The target is a cupin domain protein from Sulfitobacter sp. THAF37.

Target sequence: MVRRGARRTIGSNMAGLVEELLSPDLTDDFEVVHSTFQPHSRITDSVIRPTQEVGYLVSGQLEVEIEGTTHLLTPGDSFRVRGEAFRWANPFDTPAVAIWVIAPPVY

Starting minibinder sequence: GSAELIAIAENKNRIKRKNMLEEIKDKPEAKPALKKRAEKNLRRIERAIEMFKERLKKAKGEDRAVVLRNLDLNKLWKKLWKEDLKEIKAA

Computed backbone of the complex, before any changes:
Amino acid sequence: MVRRGARRTIGSNMAGLVEELLSPDLTDDFEVVHSTFQPHSRITDSVIRPTQEVGYLVSGQLEVEIEGTTHLLTPGDSFRVRGEAFRWANPFDTPAVAIWVIAPPVY
Amino acid sequence: GSAELIAIAENKNRIKRKNMLEEIKDKPEAKPALKKRAEKNLRRIERAIEMFKERLKKAKGEDRAVVLRNLDLNKLWKKLWKEDLKEIKAA
Repeated sequence: MVRRGARRTIGSNMAGLVEELLSPDLTDDFEVVHSTFQPHSRITDSVIRPTQEVGYLVSGQLEVEIEGTTHLLTPGDSFRVRGEAFRWANPFDTPAVAIWVIAPPVY
Repeated sequence: GSAELIAIAENKNRIKRKNMLEEIKDKPEAKPALKKRAEKNLRRIERAIEMFKERLKKAKGEDRAVVLRNLDLNKLWKKLWKEDLKEIKAA
């Protein structure tokens, strides 16, 4: 069980991305992450991770680029990144919140 | 640019390593699972690095820049994850 106020941080607020672990401990073969993308934030360059990931947008809007193709996400949308080049941007005035399932955990 | 990605990777690893070591301290029975996962991740990253080296042989233009950046980033992750495994074993 993990209460909202007891989530572990798994990243610093670099590039405007705040990441919190929803998994109750670090022993699963996947991790579930709560991501907050601050307004007017982005990463400049795409990243390729050796993982399989699914994201679900809870609130706000988010631009994602997956293997060179840009998509605008709105609440309720889901997407997959499976070894593809990935980049994100929140050019909007409100935070974007997403839930990620990532396998394997990369810690 | 690349400096941004390197800084993010290093800071994120520092926080995650601290979390893993705290987990082992609080719950020693988690150590075998964390060790096994770190070992599996090292094998996975080594395979990824070899794949990027092969892609680099054929990459041109902007695609070459993307491949080089990610090869370097994966090599950094391998270095950091090797350090993680050493500390997990010692914990």

All structures and outcomes here are computed predictions, and none has been tested experimentally.

## Design 1: N41Y

The starting binder serves as the current lead. Its N41, in helix 2, hydrogen bonds to the backbone of target P105. Comparing N41Y with the lead on predicted binding gives a tie. The tyrosine gives up that bond and rests against target P50 and V106, so nonpolar contact probably compensates for the polar loss. N41 stays.

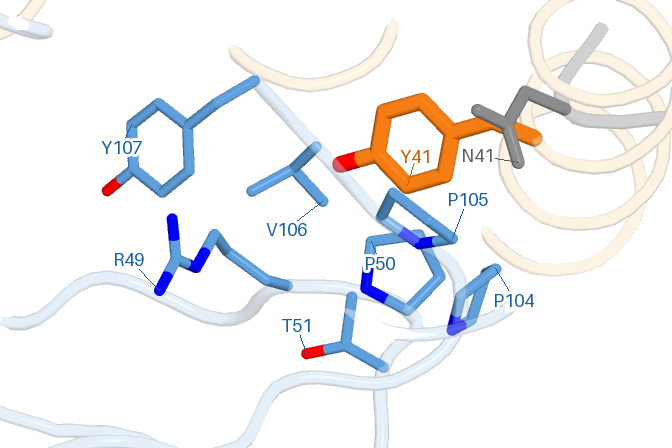
N41Y near target P50, P105 and V106, with the old side chain gray, the new one orange and target residues blue. Here and below, any dashes link polar atoms that lie close in one sampled model; the text counts only contacts that most of the models share.

## Design 2: E4Y/N70M

Binder E4, in helix 1, hydrogen bonds to the side chain and backbone of target T44. N70, in helix 3, lies against target V47 and I48 and bonds to the I48 backbone. The E4Y/N70M variant is predicted to bind far less avidly than the current lead. Y4 touches target I43 and M70 keeps the packing, but all three hydrogen bonds vanish. This loop may need polar partners, though neither change can be blamed individually.

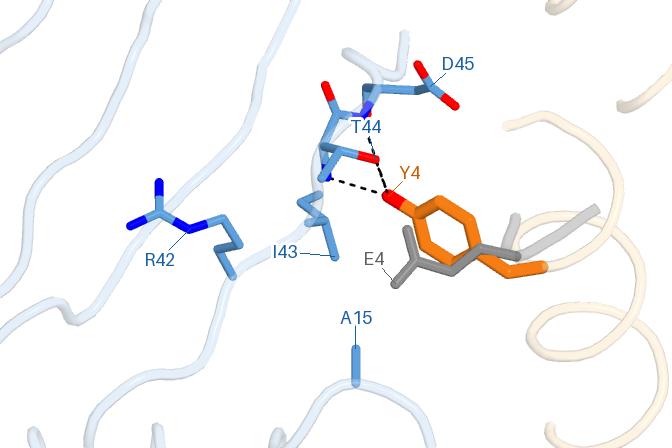
E4Y beside target I43, T44 and D45.

## Design 3: K16I

Binder K16, in helix 1, lies against target I10 and Y107 and forms a salt bridge with target E31. Here K16I lowers predicted binding. Of those partners, the isoleucine retains only Y107. Binder R37 takes over the bridge to E31, but in this setting that apparently does not make up for the lost contacts.

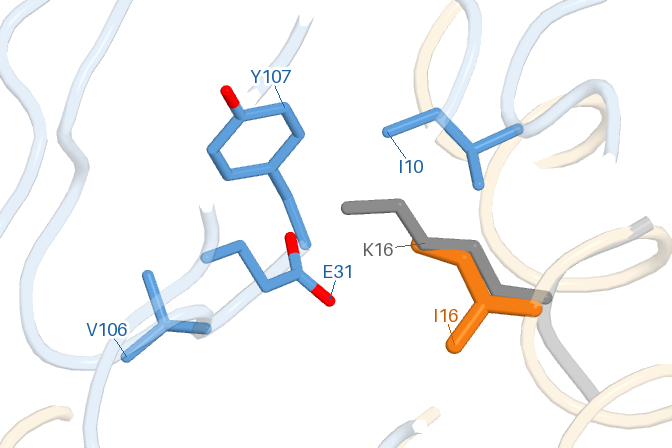
K16I among target I10, E31 and Y107.

## Design 4: E23N

Binder E23, in helix 1, forms a salt bridge with target R8, touches target D25 and L26, and bonds to the L26 backbone. If E23N is introduced, binding is expected to weaken. Asparagine touches only target D25 and T27. Removing the negative charge near D25 might seem helpful, but the salt bridge and backbone bond are probably worth more than that relief.

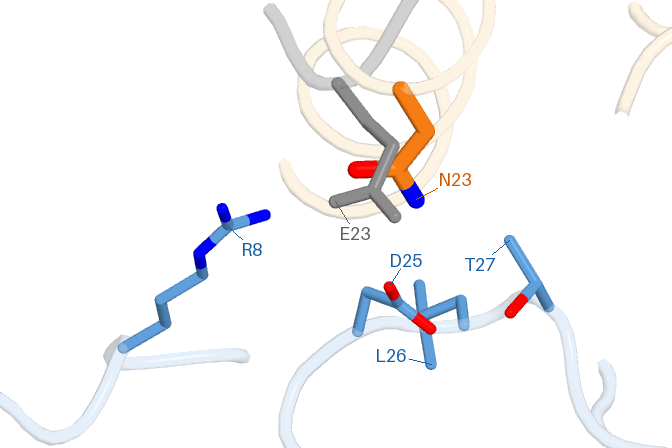
E23N near target R8, D25, L26 and T27.

## Design 5: I8P

Binder I8, in helix 1, only grazes target M14 and A15. In terms of predicted binding, I8P is a large step backward from the current lead. No reliable bound arrangement emerges. Proline lacks the backbone NH that a helix needs, so it likely distorts a helix that carries many of the contacts.

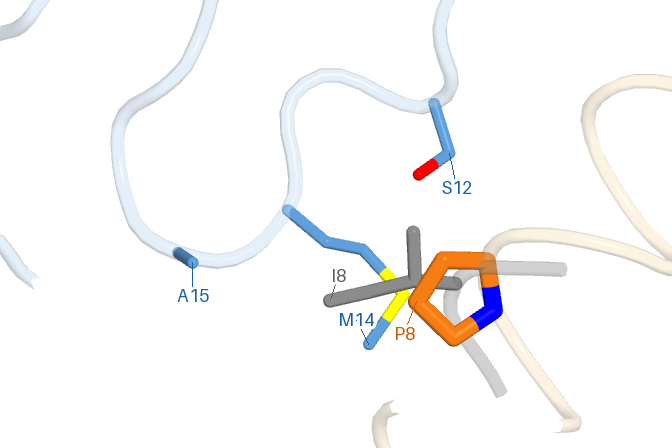
I8P near target S12, M14 and A15.

## Design 6: N19T

Binder N19, in helix 1, hydrogen bonds to the backbone of target T9. Variant N19T shows a loss in computed affinity. Threonine touches target R8 and L26 but no longer bonds to T9. Its short, branched side chain probably offers too little surface to repay that loss.

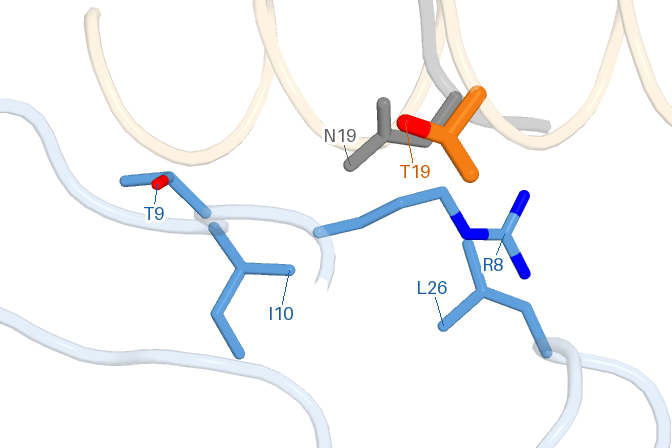
N19T beside target R8, T9 and L26.

## Design 7: G1N

Binder G1, at the N-terminus, makes only glancing contact with target T44 and D45. Between G1N and the current lead, predicted binding comes out level. The new residue bonds to target D45 through its own backbone. A bond at a likely mobile, exposed chain end may be worth little, and G1 stays.

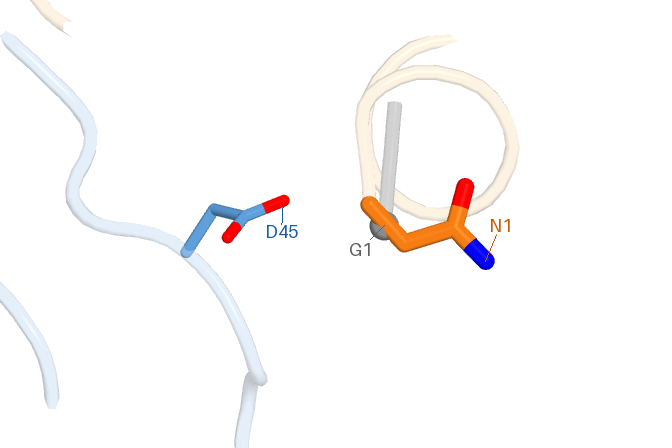
G1N next to target D45.

## Design 8: L34Y

Binder L34, in helix 2, rests against target L26. The L34Y variant is predicted to bind less avidly than the current lead. Tyrosine touches target L26 and T27 and bonds to the L26 backbone. However, binder E23 loses its own bond to that backbone, and binder M20 loses contact with target L26 and Y107. The larger ring seems to gain contacts at its neighbors' expense.

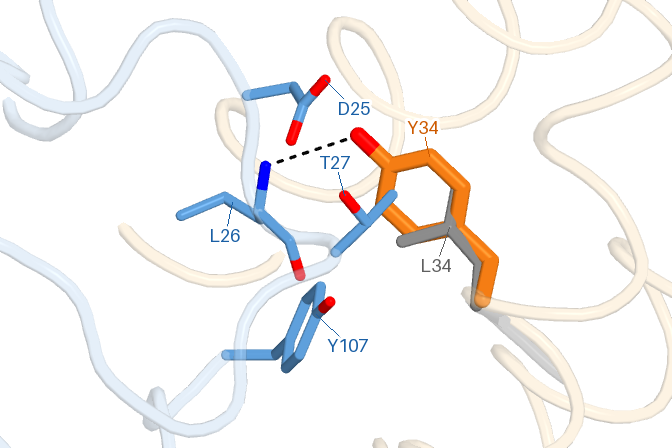
L34Y beside target L26 and T27.

## Design 9: N19Y

This design returns to binder N19 and its bond to the target T9 backbone. Here N19Y raises predicted binding. Tyrosine preserves a bond to T9 while lying against target R8, I10 and L21, so the gain probably comes from adding a broad packing surface with no polar sacrifice. Elsewhere, binder N74 gains a bond to the target I48 backbone. This variant becomes the current lead.

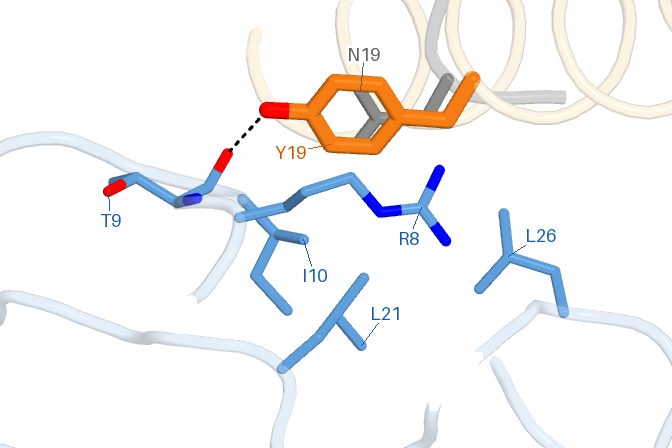
N19Y among target R8, T9, I10 and L21.

## Design 10: Y19R

Binder Y19 now touches target R8, I10 and L21 and bonds to T9. With Y19R in the binder, binding is expected to weaken. Arginine keeps the T9 bond and the R8 contact but loses I10 and L21. This suggests that covering those two hydrophobic side chains is much of what tyrosine contributes.

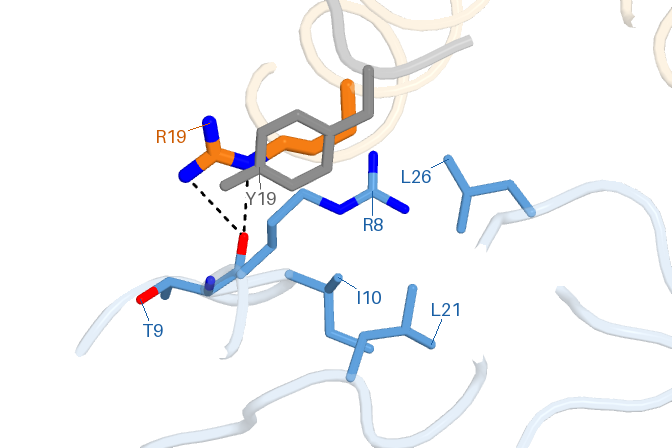
Y19R among target R8, T9, I10 and L21.

## Design 11: K16R/Y19N

Binder K16 touches target I10 and Y107, pairs with E31 and, in this lead, bonds to the V106 backbone. Binder Y19 covers target R8, I10 and L21 and bonds to T9. For predicted binding, K16R/Y19N is a step back from the current lead. R16 keeps only the Y107 contact, and N19 only the T9 bond. Undoing the tyrosine could explain the drop by itself, so the effect of R16 remains uncertain.

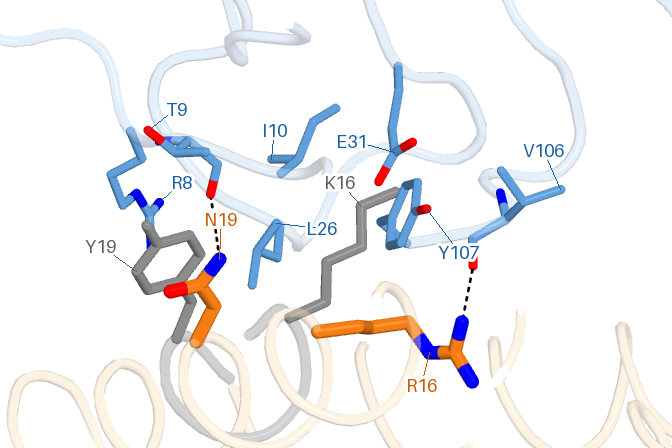
K16R/Y19N near target T9, I10, E31 and Y107.

## Design 12: K16I/K40R

Binder K16 contacts target I10, E31, V106 and Y107, while K40, in helix 2, has no lasting target partner. Variant K16I/K40R shows a gain in computed affinity. I16 nestles against target I10, L26 and Y107, and R40 forms a salt bridge with target D29.

K16I alone was unfavorable in the starting binder, where it reached only Y107. Its fuller hydrophobic fit here may depend on Y19 or R40, but the credit cannot be divided between the two changes. Both enter the current lead.

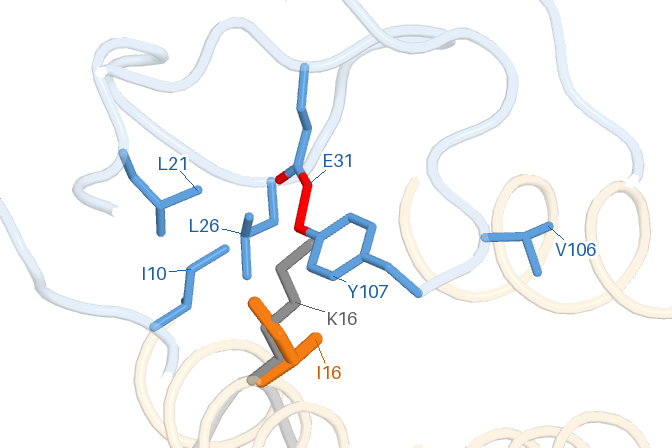
K16I among target I10, L26 and Y107.

## Design 13: M20I

Binder M20, in helix 1, lies against target L26. Comparing M20I with the current lead, the predicted advantage goes to the lead. Isoleucine hardly reaches L26. Both residues are hydrophobic, so methionine's greater length and flexibility probably make the difference.

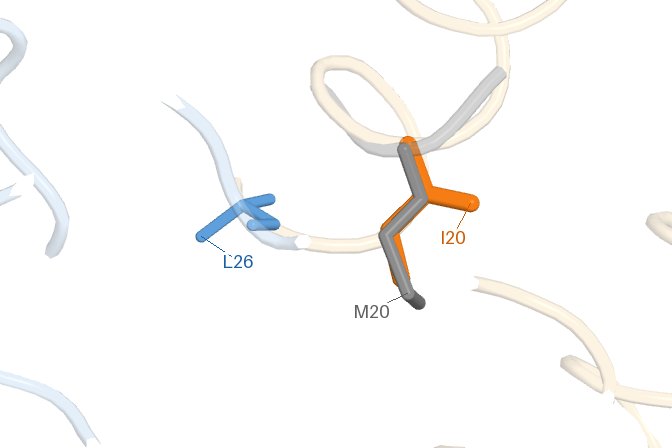
M20I near target L26.

## Design 14: R37I

Binder R37, in helix 2, bonds to the target L26 backbone, touches target L26 and P105, and forms a salt bridge with E31. The R37I variant is predicted to bind less avidly than the current lead. Isoleucine touches target T27 and P105 but can make neither polar interaction. With K16 already gone, target E31 is left without a salt bridge to the binder, a likely part of the cost.

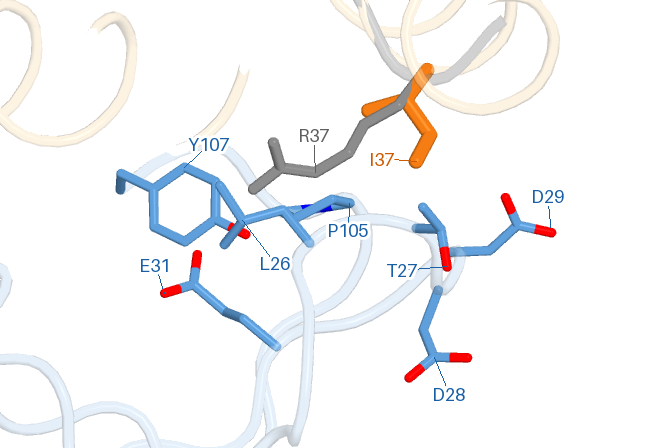
R37I near target L26, T27, E31 and P105.

## Design 15: F52L

Binder F52, in helix 2, rests on target I48. Here F52L improves predicted binding. Leucine keeps that contact, while binder R55 and R69 gain salt bridges with target E67 and D45, respectively, and R69 gives up its bonds to S46. The smaller side chain may let this region settle differently, although its own contact does not explain the gain. L52 joins the current lead.

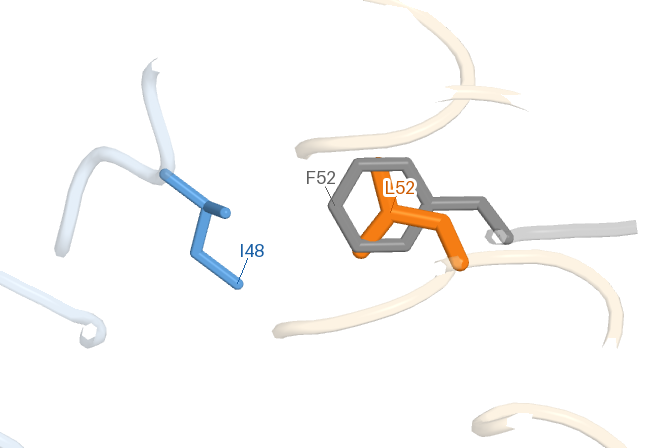
F52L against target I48.

## Design 16: I15N

Binder I15, in helix 1, leans on target I10. If I15N is introduced, binding is expected to stay about the same. Asparagine bonds to the I10 backbone instead, apparently an even exchange of packing for a polar contact. The lead keeps I15.

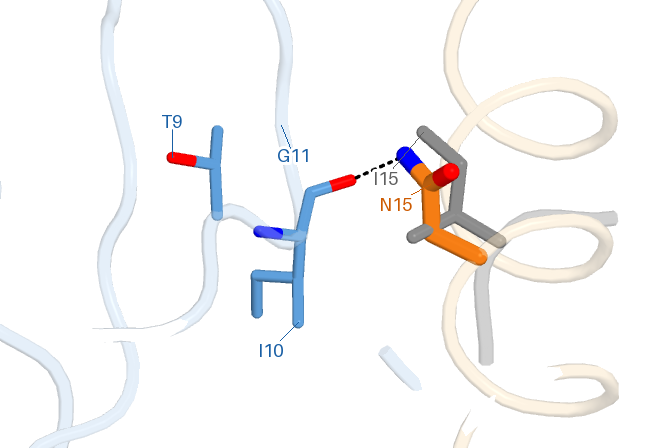
I15N beside target T9, I10 and G11.

## Design 17: Y19N/N74A

In this lead, binder Y19 touches target R8 and L21 and bonds to T9, while N74, in helix 3, bonds to the target I48 backbone. In terms of predicted binding, Y19N/N74A falls far behind the current lead. N19 only brushes the target, and A74 has no consistent contact. Losing two separate anchors probably explains the size of the drop, but the share due to N74A is unknown.

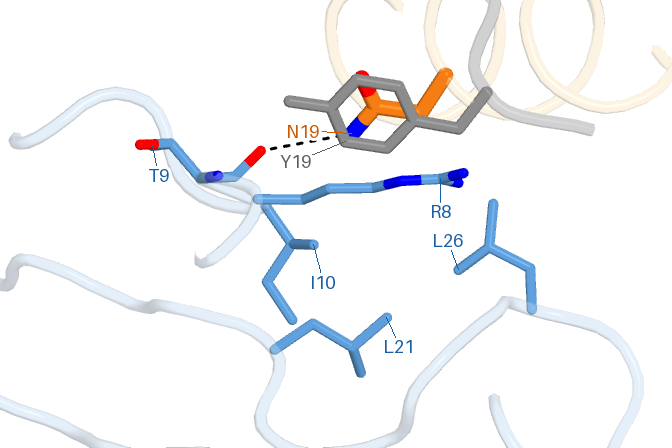
Y19N near target R8, T9, I10 and L21.

## Design 18: R40I

Binder R40 touches target D29 and P104 and forms a salt bridge with D29. Variant R40I shows essentially no change in computed affinity. Isoleucine keeps only the P104 contact, while binder R37 gains a bond to target Y107. The D29 bridge therefore seems dispensable, which cautions against crediting it for the gain in design 12. R40 stays.

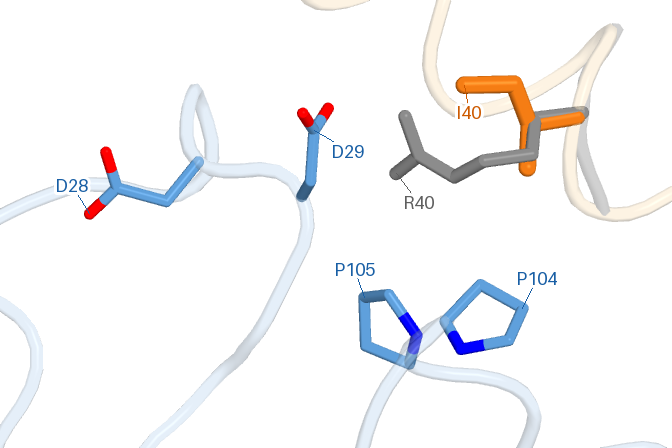
R40I near target D29 and P104.

## The final design

The best design overall is design 15, which carries K16I/N19Y/K40R/F52L. It is predicted to bind far better than the starting binder, with a confidently modelled interface.

Final sequence: GSAELIAIAENKNRIIRKYMLEEIKDKPEAKPALKKRAERNLRRIERAIEMLKERLKKAKGEDRAVVLRNLDLNKLWKKLWKEDLKEIKAA

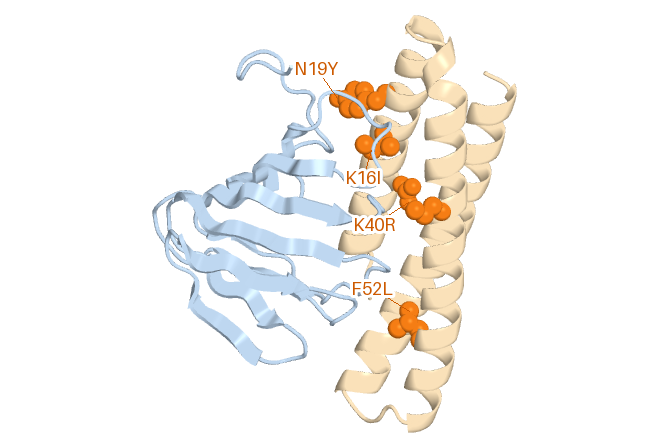
The final complex, with the target pale blue, the binder pale orange and side chains that differ from the start as orange spheres.

## What this target wants

The predictions favor a binder that covers the target's hydrophobic side chains while bonding to the backbone of its loops. On helix 1, tyrosine is the best residue tried at position 19, covering target R8 and L21 and bonding to T9. Position 23 favors glutamate, which pairs with target R8, and position 20 favors methionine's reach to target L26. Isoleucine at 16 fits against target I10 and Y107, but is favored only in a design that also has Y19 and R40.

On helix 2, the predictions favor arginine at 37 for target E31 and the L26 backbone, and leucine over the aromatic residues tried at 34 and 52. Polar side chains at binder positions 4, 70 and 74, which bond to the target loop from T44 to I48, appear worth keeping, though each was changed only as part of a pair. Positions 1, 15, 40 and 41 each tolerate the alternative tried.

The changes to avoid, by these predictions, are proline within helix 1, bulk that displaces neighboring contacts, and shorter side chains that abandon target R8, L26 or the anchors held by binder R37.